The target is a DUF5659 domain-containing protein from Candidatus Roizmanbacteria, or possibly one domain of it.

Target sequence: MENTYRTKDLASAAMLIVKGHPMLQMEREAEICFFIFSSEQECERLSDQFFFGEVLVNARDYYEAMNRLKNKIFSYISYGKSHENTHIKQ

Starting minibinder sequence: EEEEEDEVEVYFLASSEEALLEALFPFLRPLASSDNSYPVNVTVFRFFDDDDGFFFIRIRVRRVRR

This is the structural model for those sequences.
């Protein structure tokens, strides 16, 4: 049974990684990246608490998590742009 | 007896996810490079759920009071 947590909130995704919930997958739909985690109930609870400022994370850990997410997001964007480069020779 | 923790709040706007990251990293990098541990909270509000939306970012940093 899958109980995955799906979020488009980059800030929450980075926090979840810091809390030890590895990102299972990243999906891109209509230029929006979605981040997929396991343990839906726990991740949702943490994400709610983080949004309301009840959860604080170490800045170094958070920076590193954000950097990993950024690299994946930008890599995905670059890949998409390369696929739009089509030449028709006449 | 008083235990006071100063909390600094920083706000900025970003017109895209790319702009959000470009604003967030220069703010976080000094905190991450410090010998001190800085607890942070980052809340991102998305306005307009379409492609023309923007992000409002609230960053809370807990400071040790000296």
């Amino acid at each position: 049974m899958e109980n995955t947590y799906r979020t488009k909130d980059l800030a929450s995704a980075a926090m979840l990684i810091v809390k030890g919930h590895p990102m299972l997958q990243m999906e891109r739909e209509a230029e929006i990246c979605f981040f997929i985690f396991s343990s839906e109930q726990e991740c949702e609870r943490l994400s709610d608490q983080f949004f309301f400022g009840e959860v604080l994370v170490n800045a170094r850990d958070y920076y590193e998590a954000m950097n990993r997410l950024k690299n994946k997001i930008f890599s995905y964007i670059s890949y998409g742009k390369s696929h739009e480069n089509t030449h028709i020779k006449q | 007896e008083e235990e006071e923790e100063d909390e600094v709040e920083v706000y900025f706007l970003a017109s895209s996810e790319e702009a959000l990251l470009e604003a967030l990293f220069p703010f976080l990098r000094p905190l991450a490079s410090s010998d001190n541990s800085y607890p942070v909270n980052v809340t991102v509000f998305r306005f307009f759920d379409d492609d023309d939306g923007f992000f409002f970012i609230r960053i809370r940093v807990r400071r040790v009071r000296r």

Every complex described here is a computed model, and every binding outcome is a prediction, not a measurement.

## Positions 25, 30 and 46

What happens when the binder takes Phe25→Leu, Pro30→Ser and Arg46→Pro? Phe25, on its helix, rests against the target's Tyr63, Met66, Asn67 and Lys70. Pro30 has no steady partner, and Arg46, on a strand, lies against the target's similarly charged Lys8.

The mutant is predicted to be strongly deleterious. It docks differently, with Leu25 missing target Asn67 and Pro46 meeting target Phe50 and Phe51. Proline lacks a backbone NH and may distort the strand.

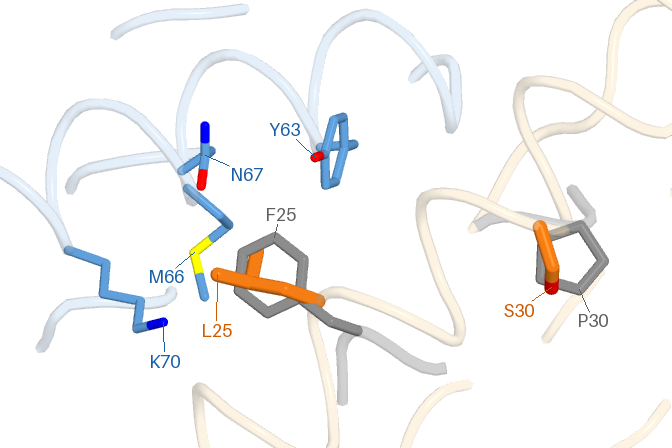
Phe25→Leu and Pro30→Ser, with old side chains gray, new ones orange, and target Tyr63, Met66, Asn67 and Lys70 blue. Here and below, any dashes link polar atoms that lie close in one sampled model; a bond that most other predictions lack is treated as absent in the text.

## Positions 29, 32 and 41

How do Arg29→Val, Ala32→Trp and Asn41→Ile fare? Arg29 and Ala32 both touch target Tyr63, and Ala32 also meets target Arg60. Asn41 hydrogen-bonds to the target's backbone at Phe50 and Val55.

They come out far behind in the prediction, with no reliable docked structure. Isoleucine cannot make asparagine's side-chain bonds, and tryptophan may crowd the helix's end.

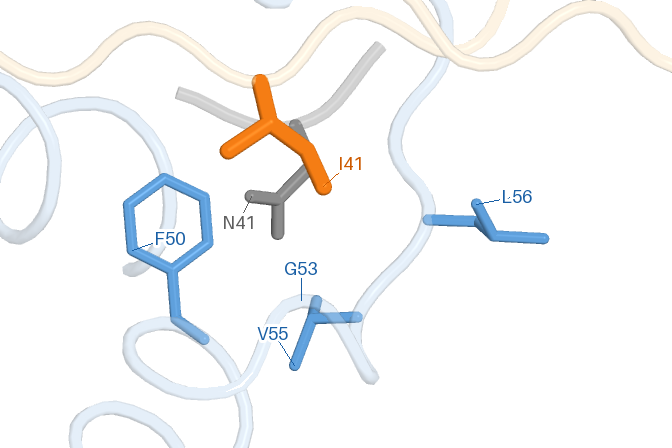
Asn41→Ile with target Phe50, Gly53, Val55 and Leu56.

## Positions 25, 29 and 44

What about Phe25→Glu, Arg29→Val and Val44→Ala? The first two residues share target Tyr63, while Val44 leans on target Ala11.

This set is predicted to be very deleterious, and the binder's placement becomes uncertain. Burying a charge against target Tyr63 and Met66 is one plausible cost.

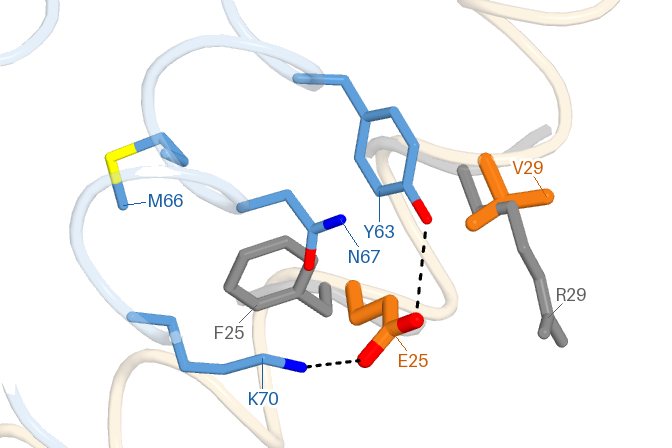
Phe25→Glu and Arg29→Val with target Tyr63, Met66, Asn67 and Lys70.

## Positions 29, 40 and 43

Do Arg29→Met, Val40→Ile and Thr43→Ser suit the site? Arg29 touches target Tyr63, Val40 nestles against target Val57, Ala59 and Tyr62, and Thr43 both touches and hydrogen-bonds to target Phe51.

The prediction puts the mutant far behind. With no dependable complex the cause is unclear, though the strand may fit closely enough for a methyl group to matter.

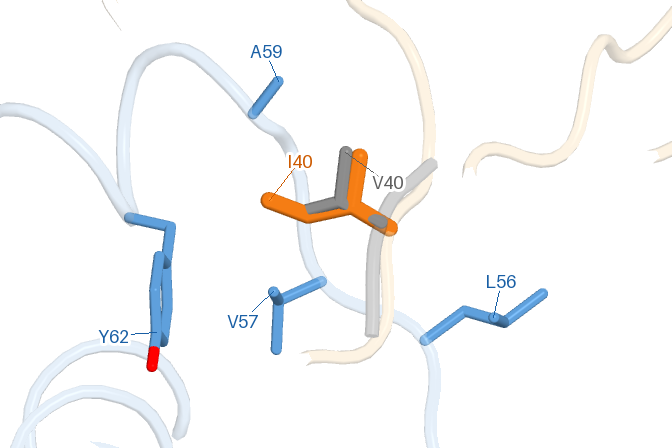
Val40→Ile with target Leu56, Val57, Ala59 and Tyr62.

## Positions 25, 38 and 43

Where do Phe25→Leu, Tyr38→Lys and Thr43→Ala lead? Phe25 faces the target helix, Tyr38 pairs its backbone with target Ala59, and Thr43 holds target Phe51.

The result is predicted to be strongly deleterious, without a convincing binding arrangement. Alanine gives up both threonine's hydroxyl and its branching, which may loosen the strand.

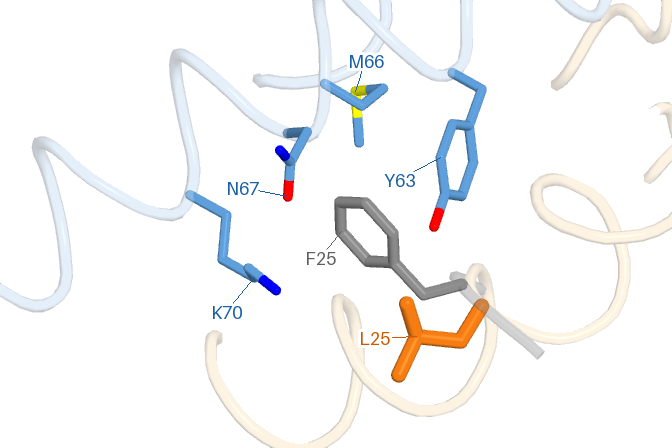
Phe25→Leu, overlaid on the parent's pose, with target Tyr63, Met66, Asn67 and Lys70.

## Positions 24, 28 and 60

What do Leu24→Phe, Leu28→Phe and Arg60→Ile do? The helix leucines touch target Met66 and Tyr62 respectively, and the binder's Arg60 grazes target Phe52 and Gly53.

This mutant falls far behind in the prediction and cannot be placed reliably. The rings may be too bulky to fit between the helices.

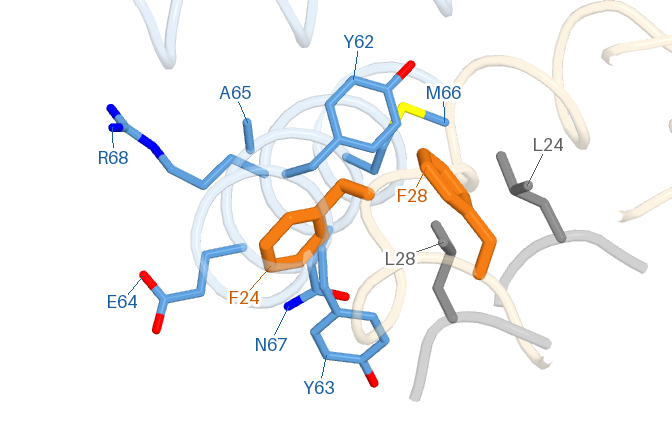
Leu24→Phe and Leu28→Phe, overlaid on the parent's pose, with target residues Tyr62 through Arg68.

## Positions 2, 25 and 39

How about Glu2→Phe, Phe25→Leu and Pro39→Glu? Glu2 has no steady contact, Phe25 lies along the target helix, and Pro39, on the strand, touches target Leu56.

The combination is predicted to be beneficial and replaces the starting design as the parent. Leu25 keeps phenylalanine's partners, Glu39 reaches target Leu56 and Val57, and Phe2 stays free. The binder's Leu21, Leu28 and Arg60 pick up target Met66, Tyr63 and the Gly53 backbone respectively, while Ser34 and Ser37 lose their hydrogen bonds to the target and Val40 loses its packing against target Val57. Leucine may let the helix settle closer, or removing proline may help the strand; neither effect is isolated.

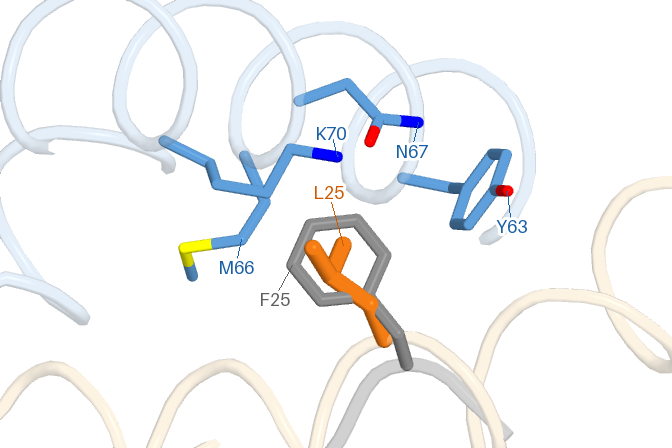
Phe25→Leu with target Tyr63, Met66, Asn67 and Lys70.

## Positions 1, 32 and 37

What follows from Glu1→Ser, Ala32→Val and Ser37→Ala? Only Ala32 steadily engages the target, touching its Arg60 and Tyr63 and making a backbone hydrogen bond to that arginine.

The mutant comes out ahead in the prediction, and all three swaps pass into the parent. Val32 keeps the same partners and the other two gain none. Valine may fill the space better, but the contacts do not explain the gain.

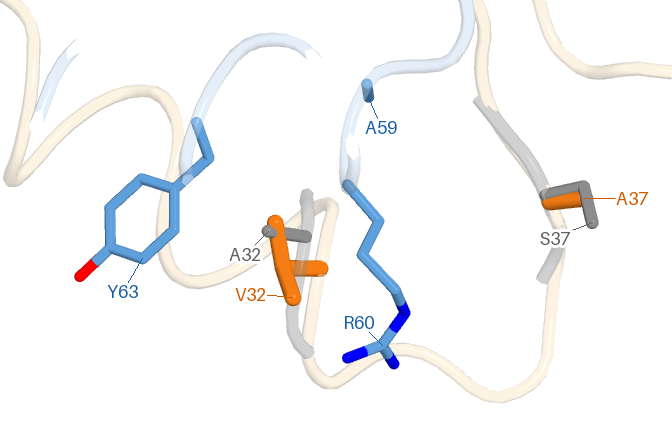
Ala32→Val and Ser37→Ala with target Ala59, Arg60 and Tyr63.

## Positions 17, 44 and 62

Do Glu17→Ser, Val44→Tyr and Arg62→Met help? Glu17 brushes target Lys8, Leu10 and Cys33, Val44 now only skims target Asp9, Ala11 and Phe51, and Arg62 rests on target Leu56.

They are predicted to be highly deleterious. Tyr44 gains a hydrogen bond to the backbone of target Asp9, but Met62 hardly reaches Leu56. Tyrosine's bulk or the lost packing may outweigh the new bond.

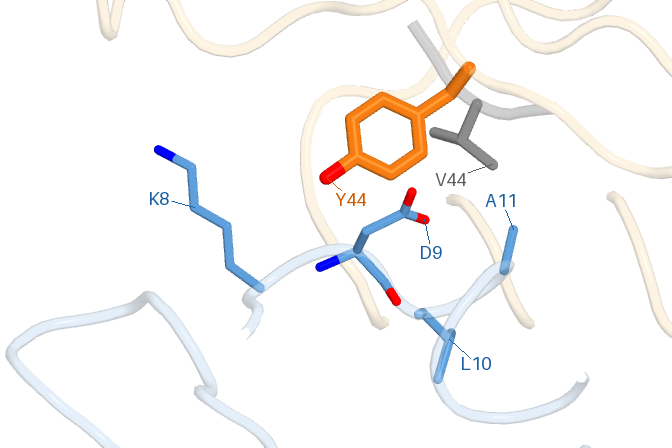
Val44→Tyr with target Lys8, Asp9, Leu10 and Ala11.

## Positions 20, 39 and 44

How does the parent respond to Leu20→Val, Glu39→Gln and Val44→Phe? Leu20 grazes target Leu10, Glu39 lies against target Leu56 and Val57, and Val44 sits lightly by target Ala11.

The mutant comes out behind in the prediction. Val20 loses touch, Gln39 keeps its partners, and Phe44 presses against target Leu10 and Ala11. A ring at 44 may fit awkwardly despite the added contact.

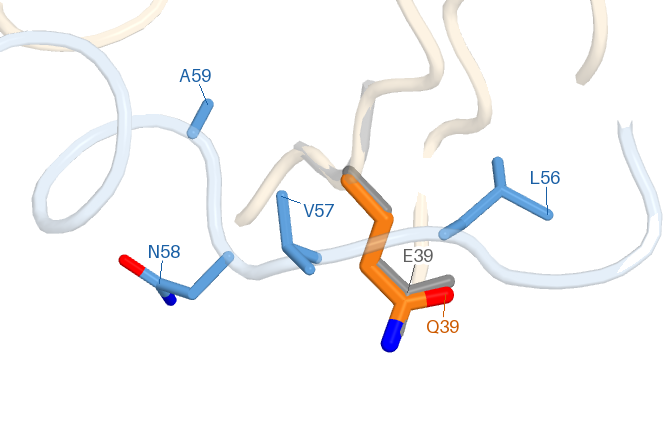
Glu39→Gln with target Leu56, Val57, Asn58 and Ala59.

## Positions 24, 38 and 42

What comes of Leu24→Met, Tyr38→Arg and Val42→Met? Leu24 touches target Met66, Tyr38 pairs with target Ala59, and Val42 sits against target Ala11 and Tyr62.

The predicted effect is strongly deleterious, although those contacts survive. Met42 also reaches target Met66, which the binder's Leu21 no longer touches, and Leu20 gains target Leu10. The longer side chain at 42 may disturb the packing of the binder's helix.

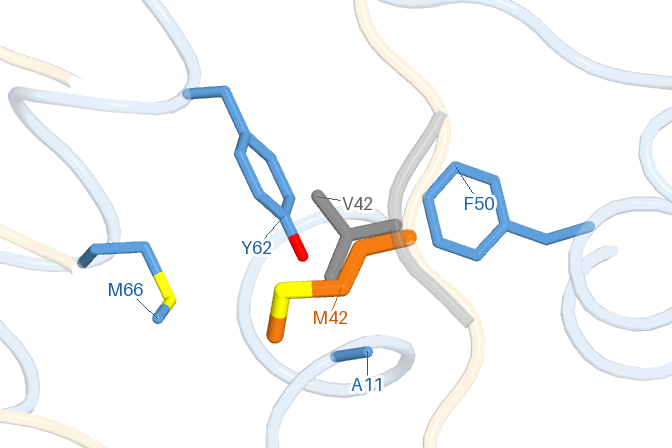
Val42→Met with target Ala11, Phe50, Tyr62 and Met66.

## Positions 38, 43 and 58

Where do Tyr38→Lys, Thr43→Met and Arg58→Thr leave the binder? Tyr38 and Thr43 bond to the target backbone at Ala59 and Phe51, and Arg58 skims the target's Phe51–Gly53 stretch.

It lands far behind in the prediction, with no trustworthy complex. Losing Thr43's small, hydrogen-bonding side chain is a plausible contributor.

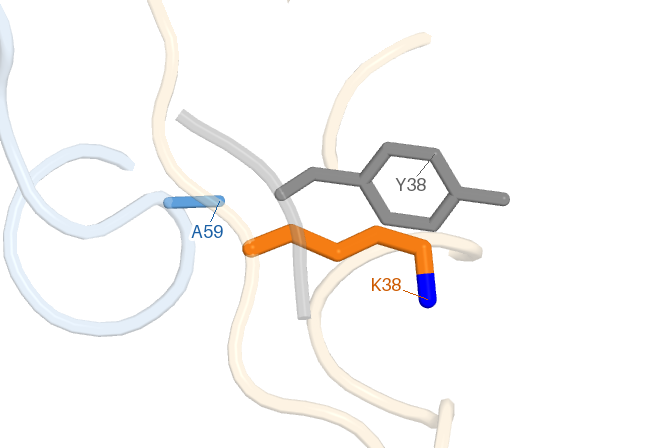
Tyr38→Lys with target Ala59.

## Positions 39, 44 and 52

What is the effect of Glu39→Gly, Val44→Met and Asp52→Trp? Glu39 touches target Leu56 and Val57, Val44 brushes target Ala11, and Asp52, in a loop, has no steady partner.

These swaps are predicted to be severely deleterious and leave the docking unresolved. Glycine removes side-chain packing and may make the strand too flexible.

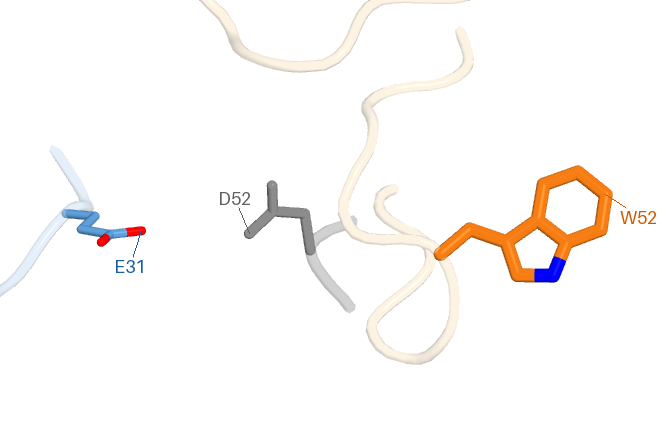
Asp52→Trp, overlaid on the parent's pose, with target Glu31.

## Positions 25, 31 and 62

How do Leu25→Arg, Leu31→Thr and Arg62→Lys compare with the parent? Leu25 fits against the target helix, Leu31 grazes target Ala59, and Arg62 touches target Leu56.

They come out far behind in the prediction, and no clear binding mode emerges. As with glutamate, a charge at 25 probably suits this largely nonpolar contact poorly.

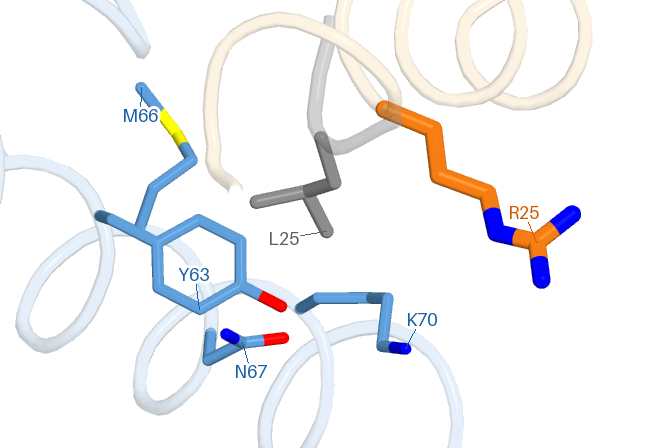
Leu25→Arg, overlaid on the parent's pose, with target Tyr63, Met66, Asn67 and Lys70.

## Positions 17, 25 and 38

What changes with Glu17→Tyr, Leu25→Ala and Tyr38→Trp? Glu17 lightly touches target Cys33, Leu25 reaches from target Tyr63 to Lys70, and Tyr38 pairs with target Ala59.

The mutant is predicted to be deleterious. Tyr17 bonds to the Cys33 backbone, Trp38 keeps its pairing, and other contacts appear, but Ala25 only just reaches Tyr63. The gains probably fail to repay leucine's lost packing.

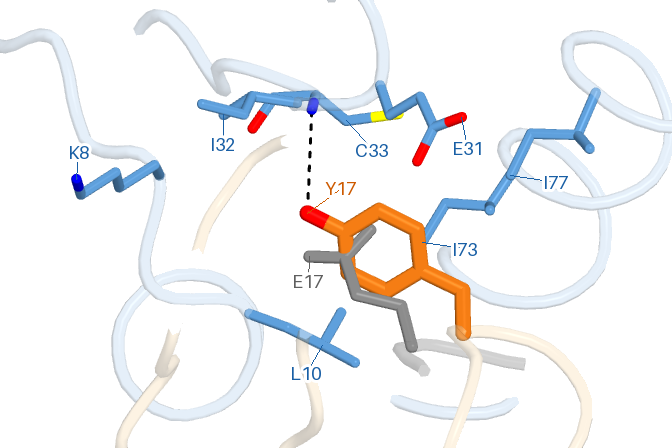
Glu17→Tyr with target residues including Lys8, Leu10, Cys33 and Ile73.

## Positions 25, 40 and 42

What do Leu25→Met, Val40→Ile and Val42→Arg bring? Leu25 meets the target helix, and both valines touch target Tyr62, with Val40 also on target Ala59 and Val42 on target Ala11.

The prediction places this mutant far behind. Met25 and Ile40 keep the existing contacts, but Arg42 turns to the backbone of target Phe51, the binder shifts, and Asn41 loses its bonds to target Phe50 and Val55. Arginine probably cannot fit valine's nonpolar niche and displaces the strand.

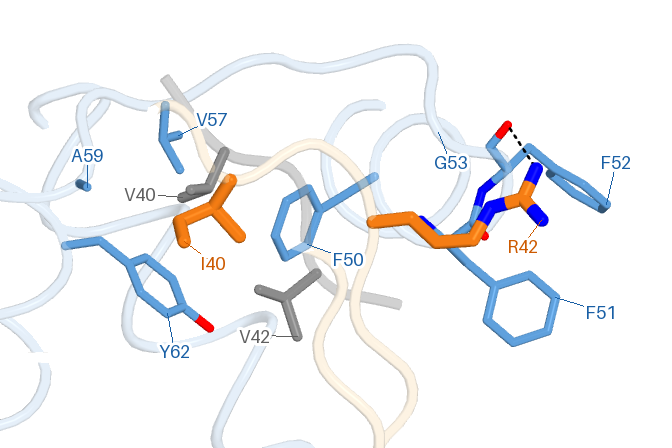
Val40→Ile and Val42→Arg with target residues including Phe50, Phe51, Gly53 and Tyr62.

## What the predictions favor

The best design is the eighth mutant, predicted to be far ahead of the start. It carries Glu1→Ser, Glu2→Phe, Phe25→Leu, Ala32→Val, Ser37→Ala and Pro39→Glu.

Final sequence: SFEEEDEVEVYFLASSEEALLEALLPFLRPLVSSDNAYEVNVTVFRFFDDDDGFFFIRIRVRRVRR

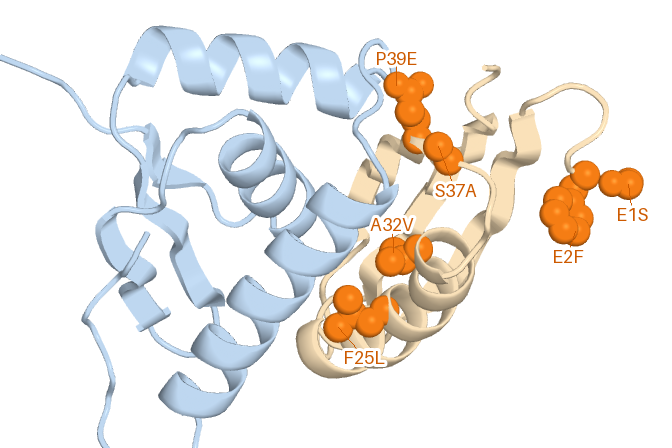
The final complex, with the target pale blue, the binder pale orange, and side chains that differ from the start as orange spheres.

Because the swaps come in groups, preferences at single positions are inferences. On the binder's helix, the predictions favor medium-sized nonpolar side chains: leucines at 21, 24, 25 and 28 cover the target's Leu10, Tyr62, Tyr63, Met66 and Lys70, and a compact valine at 32 meets its Arg60 and Tyr63.

Along the binder's strand, they favor backbone pairing from 38 and 40 to target Ala59 and Val57, with glutamate accepted at 39. Valines suit 40 and 42, beside target Tyr62, while Asn41 and Thr43 supply short polar side chains that bond to the target's backbone.

The changes to avoid are those found in mutants that fall behind: a charge or alanine at 25, rings at 24, 28 or 32, long side chains at 42, replacements for Asn41, Thr43 or Val44, and glycine or proline introduced into the strand. Keeping the helix and strand seated appears to matter more than adding contacts around their edges.